A nanobody against the ICEBs1 excisionase

The target is the ICEBs1 excisionase from Eubacteriales, possibly a single domain of the protein. The site combines a largely hydrophobic helical surface with adjoining loops that offer exposed backbone.

Target sequence: MRTAKETFYFVEDVMKMLGLSRSKAYSIIKQFNSEMEEQGYFTVPGRVNRRYFDSRMNFEPEPKPGRKRARTA

Starting nanobody: QVQLQESGGGLVQAGGSLRLSCAASGTIFIYLGAGWYRQAPGKQREWVAGITSRDYIRYADFVKGRFTISRDNAKNTVFLQMNSLKPEDTAVYYCNRRILGPDGVYDPWGKGTQVTVSS

Predicted starting complex, target first:
């Protein structure tokens, strides 16, 4: 089973990779998670799926987000 | 709003070199990173290389060792140095930059620059 550190970047990772304040790094995480939720993917507040982040930051050819959100019906 | 302009393409012989540039025009707050992509006729666009504002760098497996991505903070410009070019590198090359503005992250695309490598 993958750990949270292997699946997500935390705010400190985003701050380091992009040279941003904590406040700005959280706002990017929130934006990317909102984008993922609009596509029906599962997100966790305060962290961002690594594959999604990498694709949005030009490190992968296409996004491969984590698990899709469970259906409510 | 933000427009990207790629330049530096052209026609070269196999084994030659080209240096591509990606500059932004319009209103920019800050940029977070950039990537180079390419698209040959009849193929899907493929990722080539990426760099962040803190010089975290990655390359696609097919180009590692021949191409180098870099940036110039003073000029807010991203480069792709292409060496040992092969005919299969023939494509339109695009940059894409992640720019942080008041409404979040923006992903502008430019028109690309043609690279043609003759045998």
């Amino acid at each position: 089973m993958r750990t949270a550190k292997e699946t997500f970047y935390f705010v400190e990772d985003v701050m380091k990779m992009l040279g941003l304040s904590r406040s700005k790094a959280y706002s990017i995480i929130k934006q990317f998670n909102s984008e993922m939720e609009e596509q029906g993917y599962f997100t966790v507040p305060g962290r961002v799926n690594r594959r999604y982040f990498d694709s949005r930051m030009n490190f992968e050819p296409e996004p491969k987000p984590g698990r899709k959100r469970a259906r409510t019906a | 709003q933000v427009q990207l302009q790629e330049s530096g393409g052209g026609l070269v012989q196999a084994g030659g070199s080209l240096r591509l540039s990606c500059a932004a025009s319009g209103t920019i707050f800050i940029y977070l990173g950039a990537g180079w992509y390419r698209q040959a006729p009849g193929k899907q666009r493929e990722w080539v290389a990426g760099i962040t504002s803190r010089d975290y760098i990655r390359y696609a497996d097919f180009v590692k060792g021949r191409f180098t991505i870099s940036r110039d903070n003073a000029k807010n410009t991203v480069f792709l140095q292409m060496n040992s070019l092969k005919p299969e590198d023939t494509a339109v090359y695009y940059c894409n930059r992640r720019i942080l503005g008041p409404d979040g992250v923006y992903d502008p695309w430019g028109k690309g620059t043609q690279v043609t490598v003759s045998s």

All structures and outcomes here are computed predictions, untested by experiment. Numbering runs sequentially along each chain rather than following an antibody scheme, and every replacement is in the binder.

On the target, one helix runs through Met17 and Leu18, another carries Lys24, Ile28, Gln31 and Phe32, and a loop spans Met57 to Pro61. The starting nanobody, our current lead, meets the first helix mainly with CDR2, the second with CDR3, and the loop partly with framework Tyr37 and Trp47.

The first mutant combines p.Gly50Ser, p.Ser53Lys and p.Asp107Glu. Gly50 grazes target Asn58, Ser53 hydrogen-bonds to the backbone of target Leu18, and Asp107 forms a salt bridge with target Arg56. Affinity is estimated to be lower than the current lead's. No reliable pose emerges; each side chain grows, so crowding is plausible.

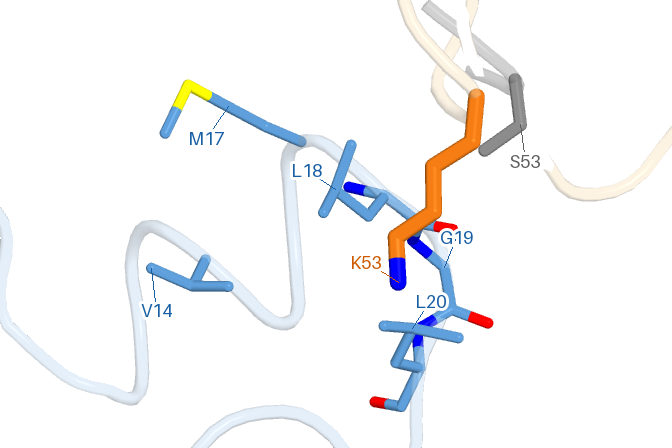
p.Ser53Lys overlaid on the lead's pose near target Leu18, with the old side chain gray, the new one orange and target residues blue. These views use one predicted model apiece and draw its polar contacts as dashes; the discussion ignores those that don't recur across predictions.

Next come p.Gly33Phe, p.Arg54Asp and p.Tyr56Asp. Gly33 has no steady contact, Arg54 lies against target Met17 to Gly19, and Tyr56 against target Lys16 and Met17. Predicted binding drops, and the placement becomes uncertain. Aspartates may suit this rather nonpolar surface poorly, though the phenylalanine could also be responsible.

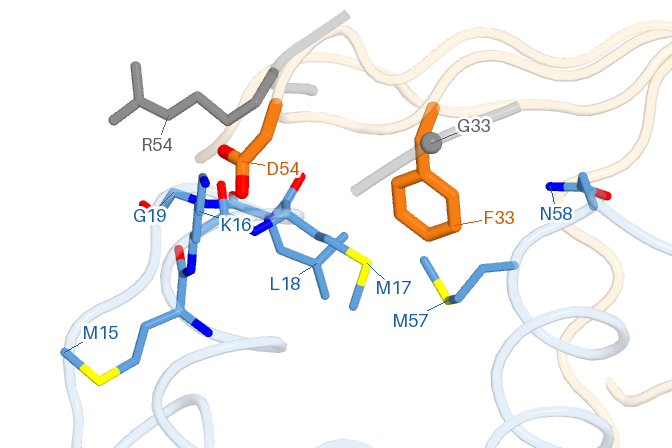
p.Arg54Asp and p.Gly33Phe overlaid on the lead's pose, with target Met17, Leu18 and Asn58.

Another mutant carries p.Tyr56Glu, p.Asn96Leu and p.Val105Glu. Tyr56 covers target Lys16 and Met17, Asn96 brushes target Asn58, and Val105 nestles against target Ile28, Gln31 and Phe32. The complex is expected to form less readily. Without a dependable pose, I can only suspect the cost of putting carboxylates where nonpolar surfaces meet.

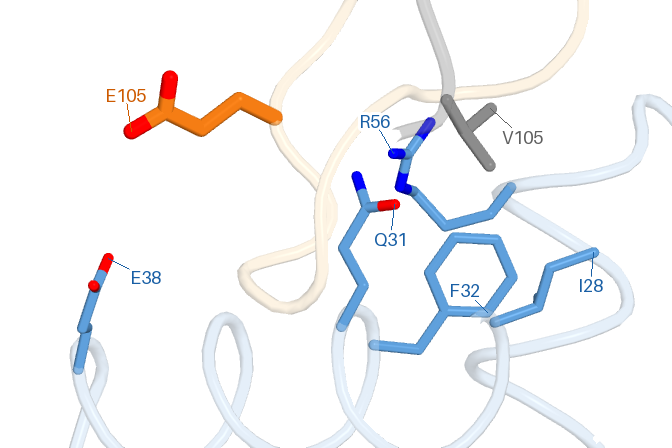
p.Val105Glu overlaid on the lead's pose, with target Ile28, Gln31 and Phe32.

On its own, p.Ser53Leu changes the CDR2 serine bonded to the backbone of target Leu18. The predicted outcome is a loss of affinity, with no settled pose. Leucine has no hydroxyl and needs more room, and either difference could matter at the end of a helix.

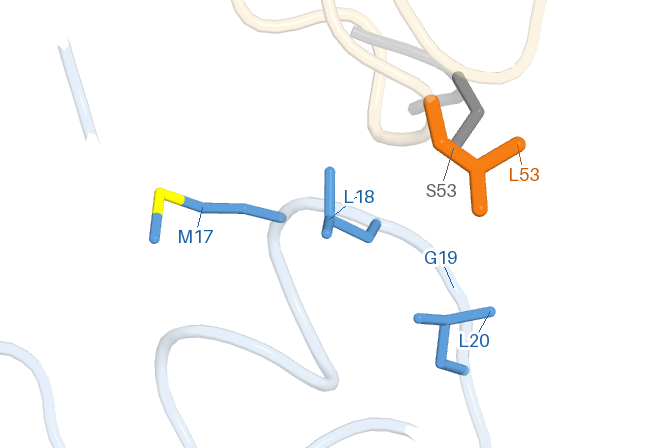
p.Ser53Leu overlaid on the lead's pose, beside target Met17 to Leu20.

With p.Ile30Leu, p.Ser53Trp and p.Asp107Trp, the residues changed are a marginal neighbor of target Leu20 and the partners of target Leu18 and Arg56. The computed affinity trails the current lead's. The binder cannot be placed with confidence; tryptophan may be too bulky at 53, but is not tested alone.

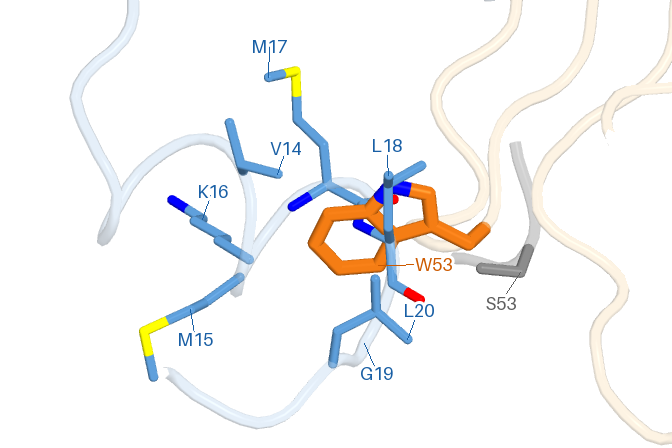
p.Ser53Trp overlaid on the lead's pose, near target Val14 to Leu20.

The replacement p.Arg98Glu reverses a CDR3 charge. Arg98 rests on target Arg56 and Met57, hydrogen-bonding to the Arg56 backbone and to Asn58 despite the nearby positive charge. Affinity is estimated to fall below the current lead's, and the pose is unresolved. Opposite charges look attractive, but glutamate probably lacks the reach needed here and cannot donate those bonds.

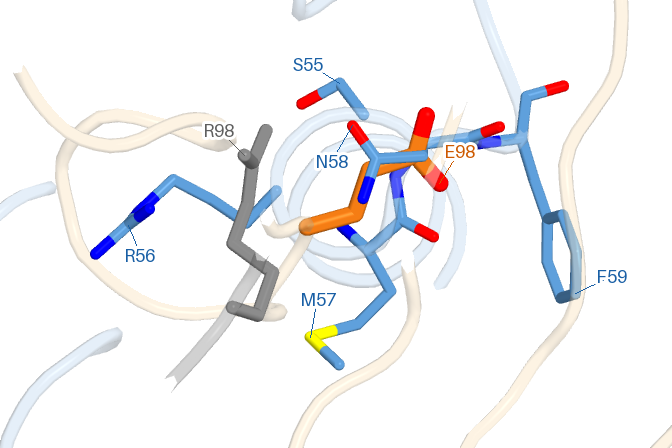
p.Arg98Glu overlaid on the lead's pose, along target Ser55 to Phe59.

Now take p.Arg54Gly, p.Asp55Gly and p.Arg98Lys. Arg54 lies over target Met17 to Gly19, Asp55 has no steady partner, and Arg98 engages target Arg56 to Asn58. Predicted binding rises sharply, and this becomes the current lead. Gly54 makes a backbone-to-backbone hydrogen bond with target Met17, which Gly55 just touches. Lys98 keeps the packing without arginine's hydrogen bonds. Binder Asn96 now bonds to target Asn58 and Tyr56 reaches target Phe59, while Trp47 leaves target Pro61. The glycines may let CDR2 settle closer, though the credit cannot be divided.

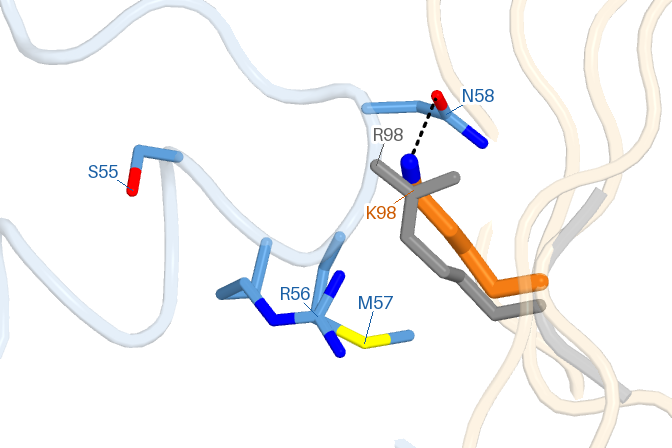
p.Arg98Lys beside target Ser55 to Asn58.

The following mutant has p.Gly33Ser, p.Gly54Arg and p.Lys98Arg. Gly33 skims target Met57 and Asn58, Gly54 bonds to target Met17, and Lys98 lies along the target loop. The complex is predicted to form far less readily, with no trustworthy pose. Restoring the arginines probably undoes the previous gain, although the serine's part is not separated.

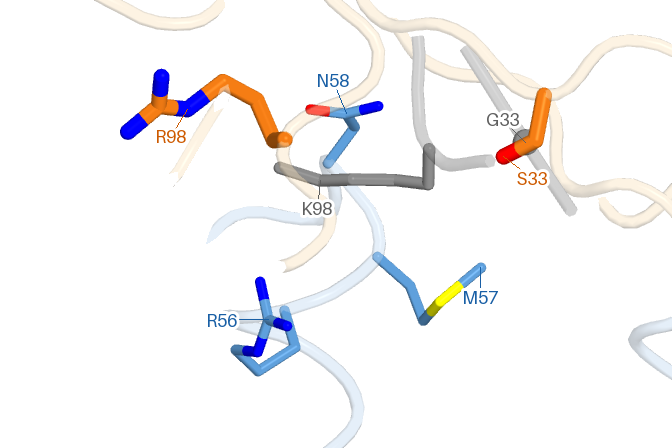
p.Lys98Arg and p.Gly33Ser overlaid on the lead's pose, with target Arg56 to Asn58.

Alone, p.Gly50Asn adds a side chain where the binder lightly touches target Asn58 and Phe59. The prediction is a large loss of affinity, and no clear pose is found. Light contact need not mean spare room: glycine probably leaves space for the target loop.

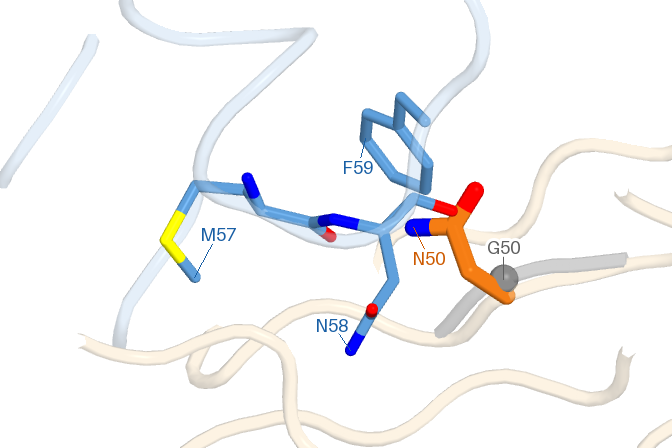
p.Gly50Asn overlaid on the lead's pose, with target Met57 to Phe59.

Consider p.Leu32Arg, p.Gly35Asn and p.Ser53Leu. Leu32 sits against target Leu18 and Leu20, Gly35 is close to target Asn58, and Ser53 holds its hydrogen bond. Modelled affinity falls far short of the current lead's, and the docking is indeterminate. Leu53 is already unfavorable alone, and a charge among leucines may add to the cost.

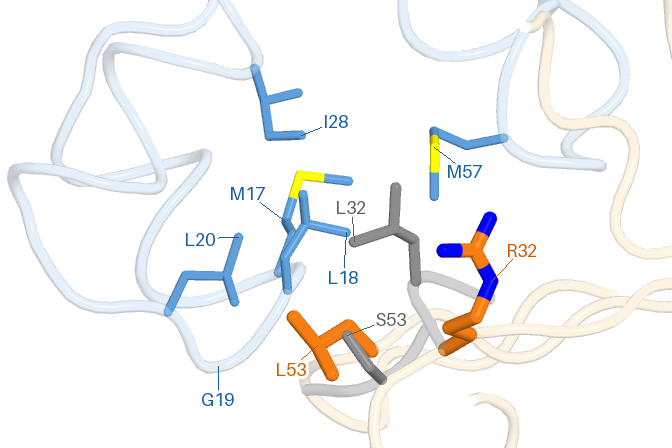
p.Leu32Arg and p.Ser53Leu overlaid on the lead's pose, with target Leu18, Leu20 and Ile28.

The single replacement p.Asp107Gly removes the CDR3 side chain that pairs with target Arg56. Affinity is estimated to be higher, making this the current lead. Gly107 has no steady contact, and Trp47 regains target Pro61. The contacts do not really explain the gain; perhaps CDR3 benefits from extra freedom.

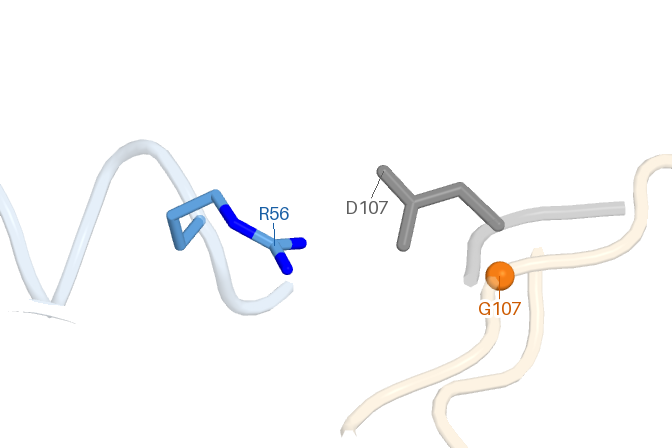
p.Asp107Gly near target Arg56.

Then come p.Leu32Phe, p.Ser53Leu and p.Leu100Ile. Leu32 now contacts target Leu18, Leu20 and Ile28, Ser53 bonds to target Leu18, and Leu100 grazes target Ile28. Computed binding drops steeply, and the pose shifts. The new phenylalanine reaches target Phe32 and Met57 but loses Leu20, Leu53 keeps only nonpolar contact with target Leu18, and Ile100 brushes target Gln31 and Arg56. Binder Ile30 leaves target Lys24, and Asn96 loses its bond to target Asn58. Fresh contacts, including some from Lys98, apparently fail to compensate.

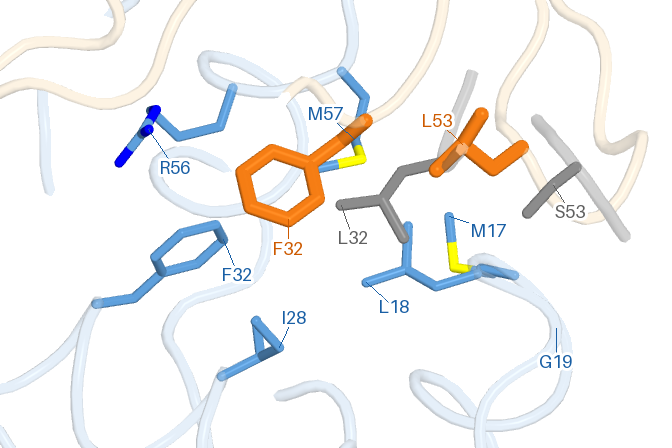
p.Leu32Phe and p.Ser53Leu with target Leu18, Ile28, Phe32 and Met57.

In the mutant with p.Phe29Asp, p.Gly33Ser and p.Ile99Tyr, only Gly33 starts with any steady contact, a faint one with target Asn58. The complex is expected to form more readily, and all three replacements enter the current lead. Ser33 sits against target Met57, hydrogen-bonding to its backbone and to Asn58, while Asp29 and Tyr99 make no lasting contact. Val105 gains target Met57, and Lys98 loses a bond it had acquired to the target Arg56 backbone. The small polar serine is the likeliest contributor, though not isolated, which also points to the arginines as the trouble in the earlier Ser33 mutant.

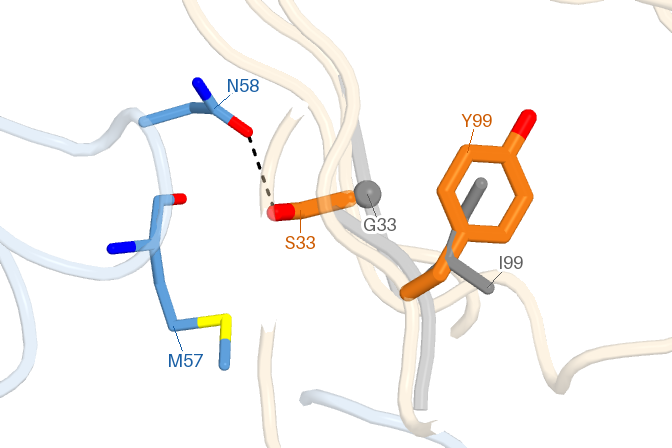
p.Gly33Ser and p.Ile99Tyr, with target Met57 and Asn58.

Next are p.Gly35Asp, p.Ser53Tyr and p.Gly104Pro. The glycines lie just within reach of target Asn58 and Gln31, respectively, and Ser53 bonds to target Leu18. A large loss of affinity is predicted, without a credible pose. Crowding at 35 or 53, or a stiffened CDR3, could each account for it.

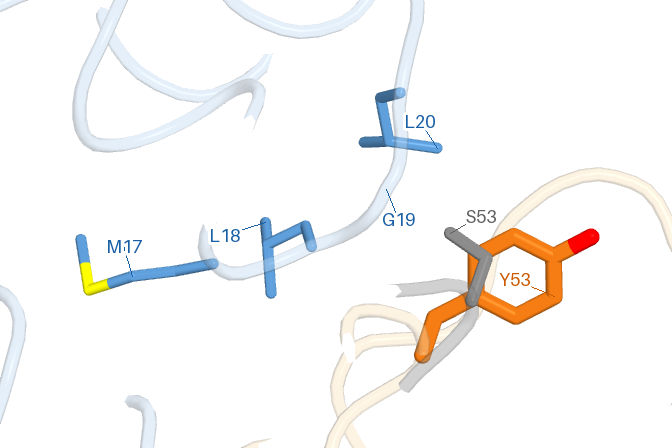
p.Ser53Tyr overlaid on the lead's pose, beside target Met17 to Leu20.

The replacement p.Ile30Thr alters a CDR1 residue resting on target Lys24. Predicted affinity about equals that of the current lead, which is kept. Thr30 only brushes target Leu20 and Lys24, suggesting that this peripheral packing contributes little.

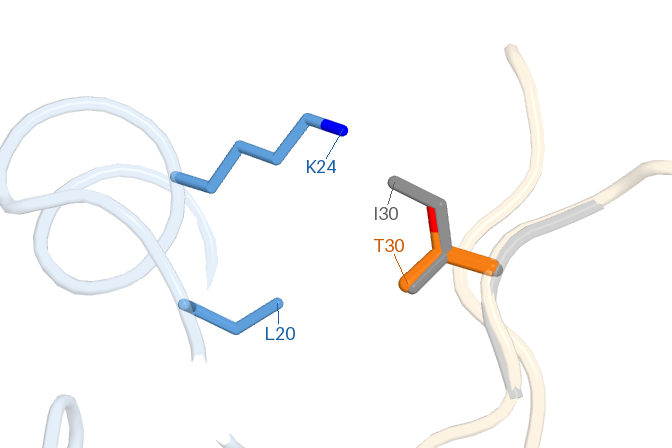
p.Ile30Thr beside target Leu20 and Lys24.

Another combination is p.Ser53Thr, p.Arg58Glu and p.Asn96Tyr. Ser53 and Asn96 hydrogen-bond to target Leu18 and Asn58, while binder Arg58 pairs with target Asp54 and leans on Phe59. Affinity is estimated to be far lower, and no convincing pose remains. Glutamate would face a like charge, and tyrosine may crowd target Asn58; threonine's own effect is unknown.

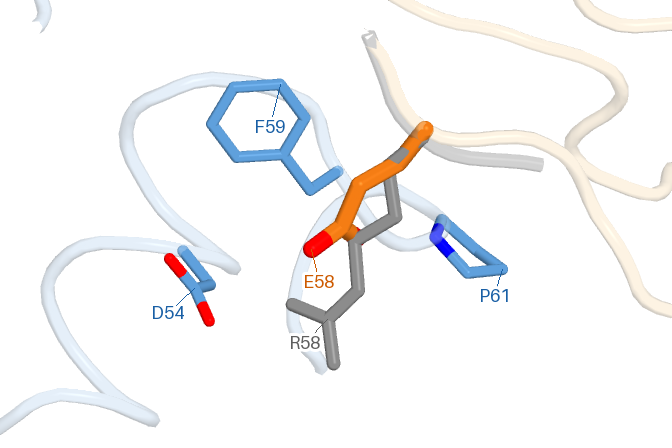
p.Arg58Glu overlaid on the lead's pose, with target Asp54, Phe59 and Pro61.

Now consider p.Ile51Val, p.Gly54Asp and p.Arg58Lys. Ile51 grazes target Phe59, Gly54 bonds to the target Met17 backbone, and Arg58 bridges to target Asp54. Predicted binding drops. Val51 and Lys58 still touch target Phe59, but the salt bridge is gone. The binder's new Asp54 merely skims target Lys16 to Gly19, and Tyr56 leaves target Lys16. Losing the backbone bond and the salt bridge plausibly explains the decline.

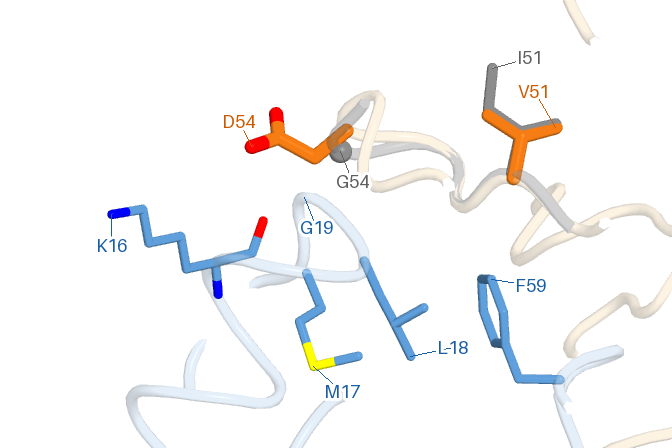
p.Gly54Asp and p.Ile51Val, with target Lys16 to Gly19 and Phe59.

The best design overall therefore carries p.Phe29Asp, p.Gly33Ser, p.Arg54Gly, p.Asp55Gly, p.Arg98Lys, p.Ile99Tyr and p.Asp107Gly. It is predicted to bind far better than the start, with a confidently modelled interface.

Final nanobody: QVQLQESGGGLVQAGGSLRLSCAASGTIDIYLSAGWYRQAPGKQREWVAGITSGGYIRYADFVKGRFTISRDNAKNTVFLQMNSLKPEDTAVYYCNRKYLGPDGVYGPWGKGTQVTVSS

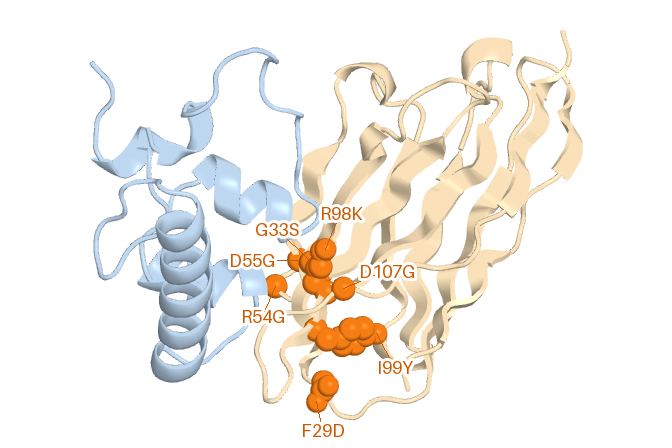
The final complex, with the target pale blue, the binder pale orange and side chains that differ from the start as orange spheres.

The predictions favor a binder that surrounds target Asn58 with hydrogen-bonding partners: Ser33, the Ala34 backbone, Tyr37, Trp47 and Asn96. At target Met17 and Leu18, they favor a compact CDR2, with Thr52, Ser53 and Gly54 bonding to the backbone and aromatic Tyr56 alongside. Aliphatic Leu32, Leu100 and Val105 cover the patch around target Ile28, binder Arg58 pairs with target Asp54, and the long, positive Lys98 lies against target Met57 and Asn58. Position 30 tolerates threonine, and glycine is preferred to the salt-bridging aspartate at 107.

The clearest things to avoid are asparagine in place of Gly50, leucine in place of Ser53 and glutamate at 98. Less certainly, because the evidence comes from combined replacements, the predictions disfavor enlarging Gly35, putting acids at binder positions 54, 56 or 58, and placing charges on the hydrophobic patch.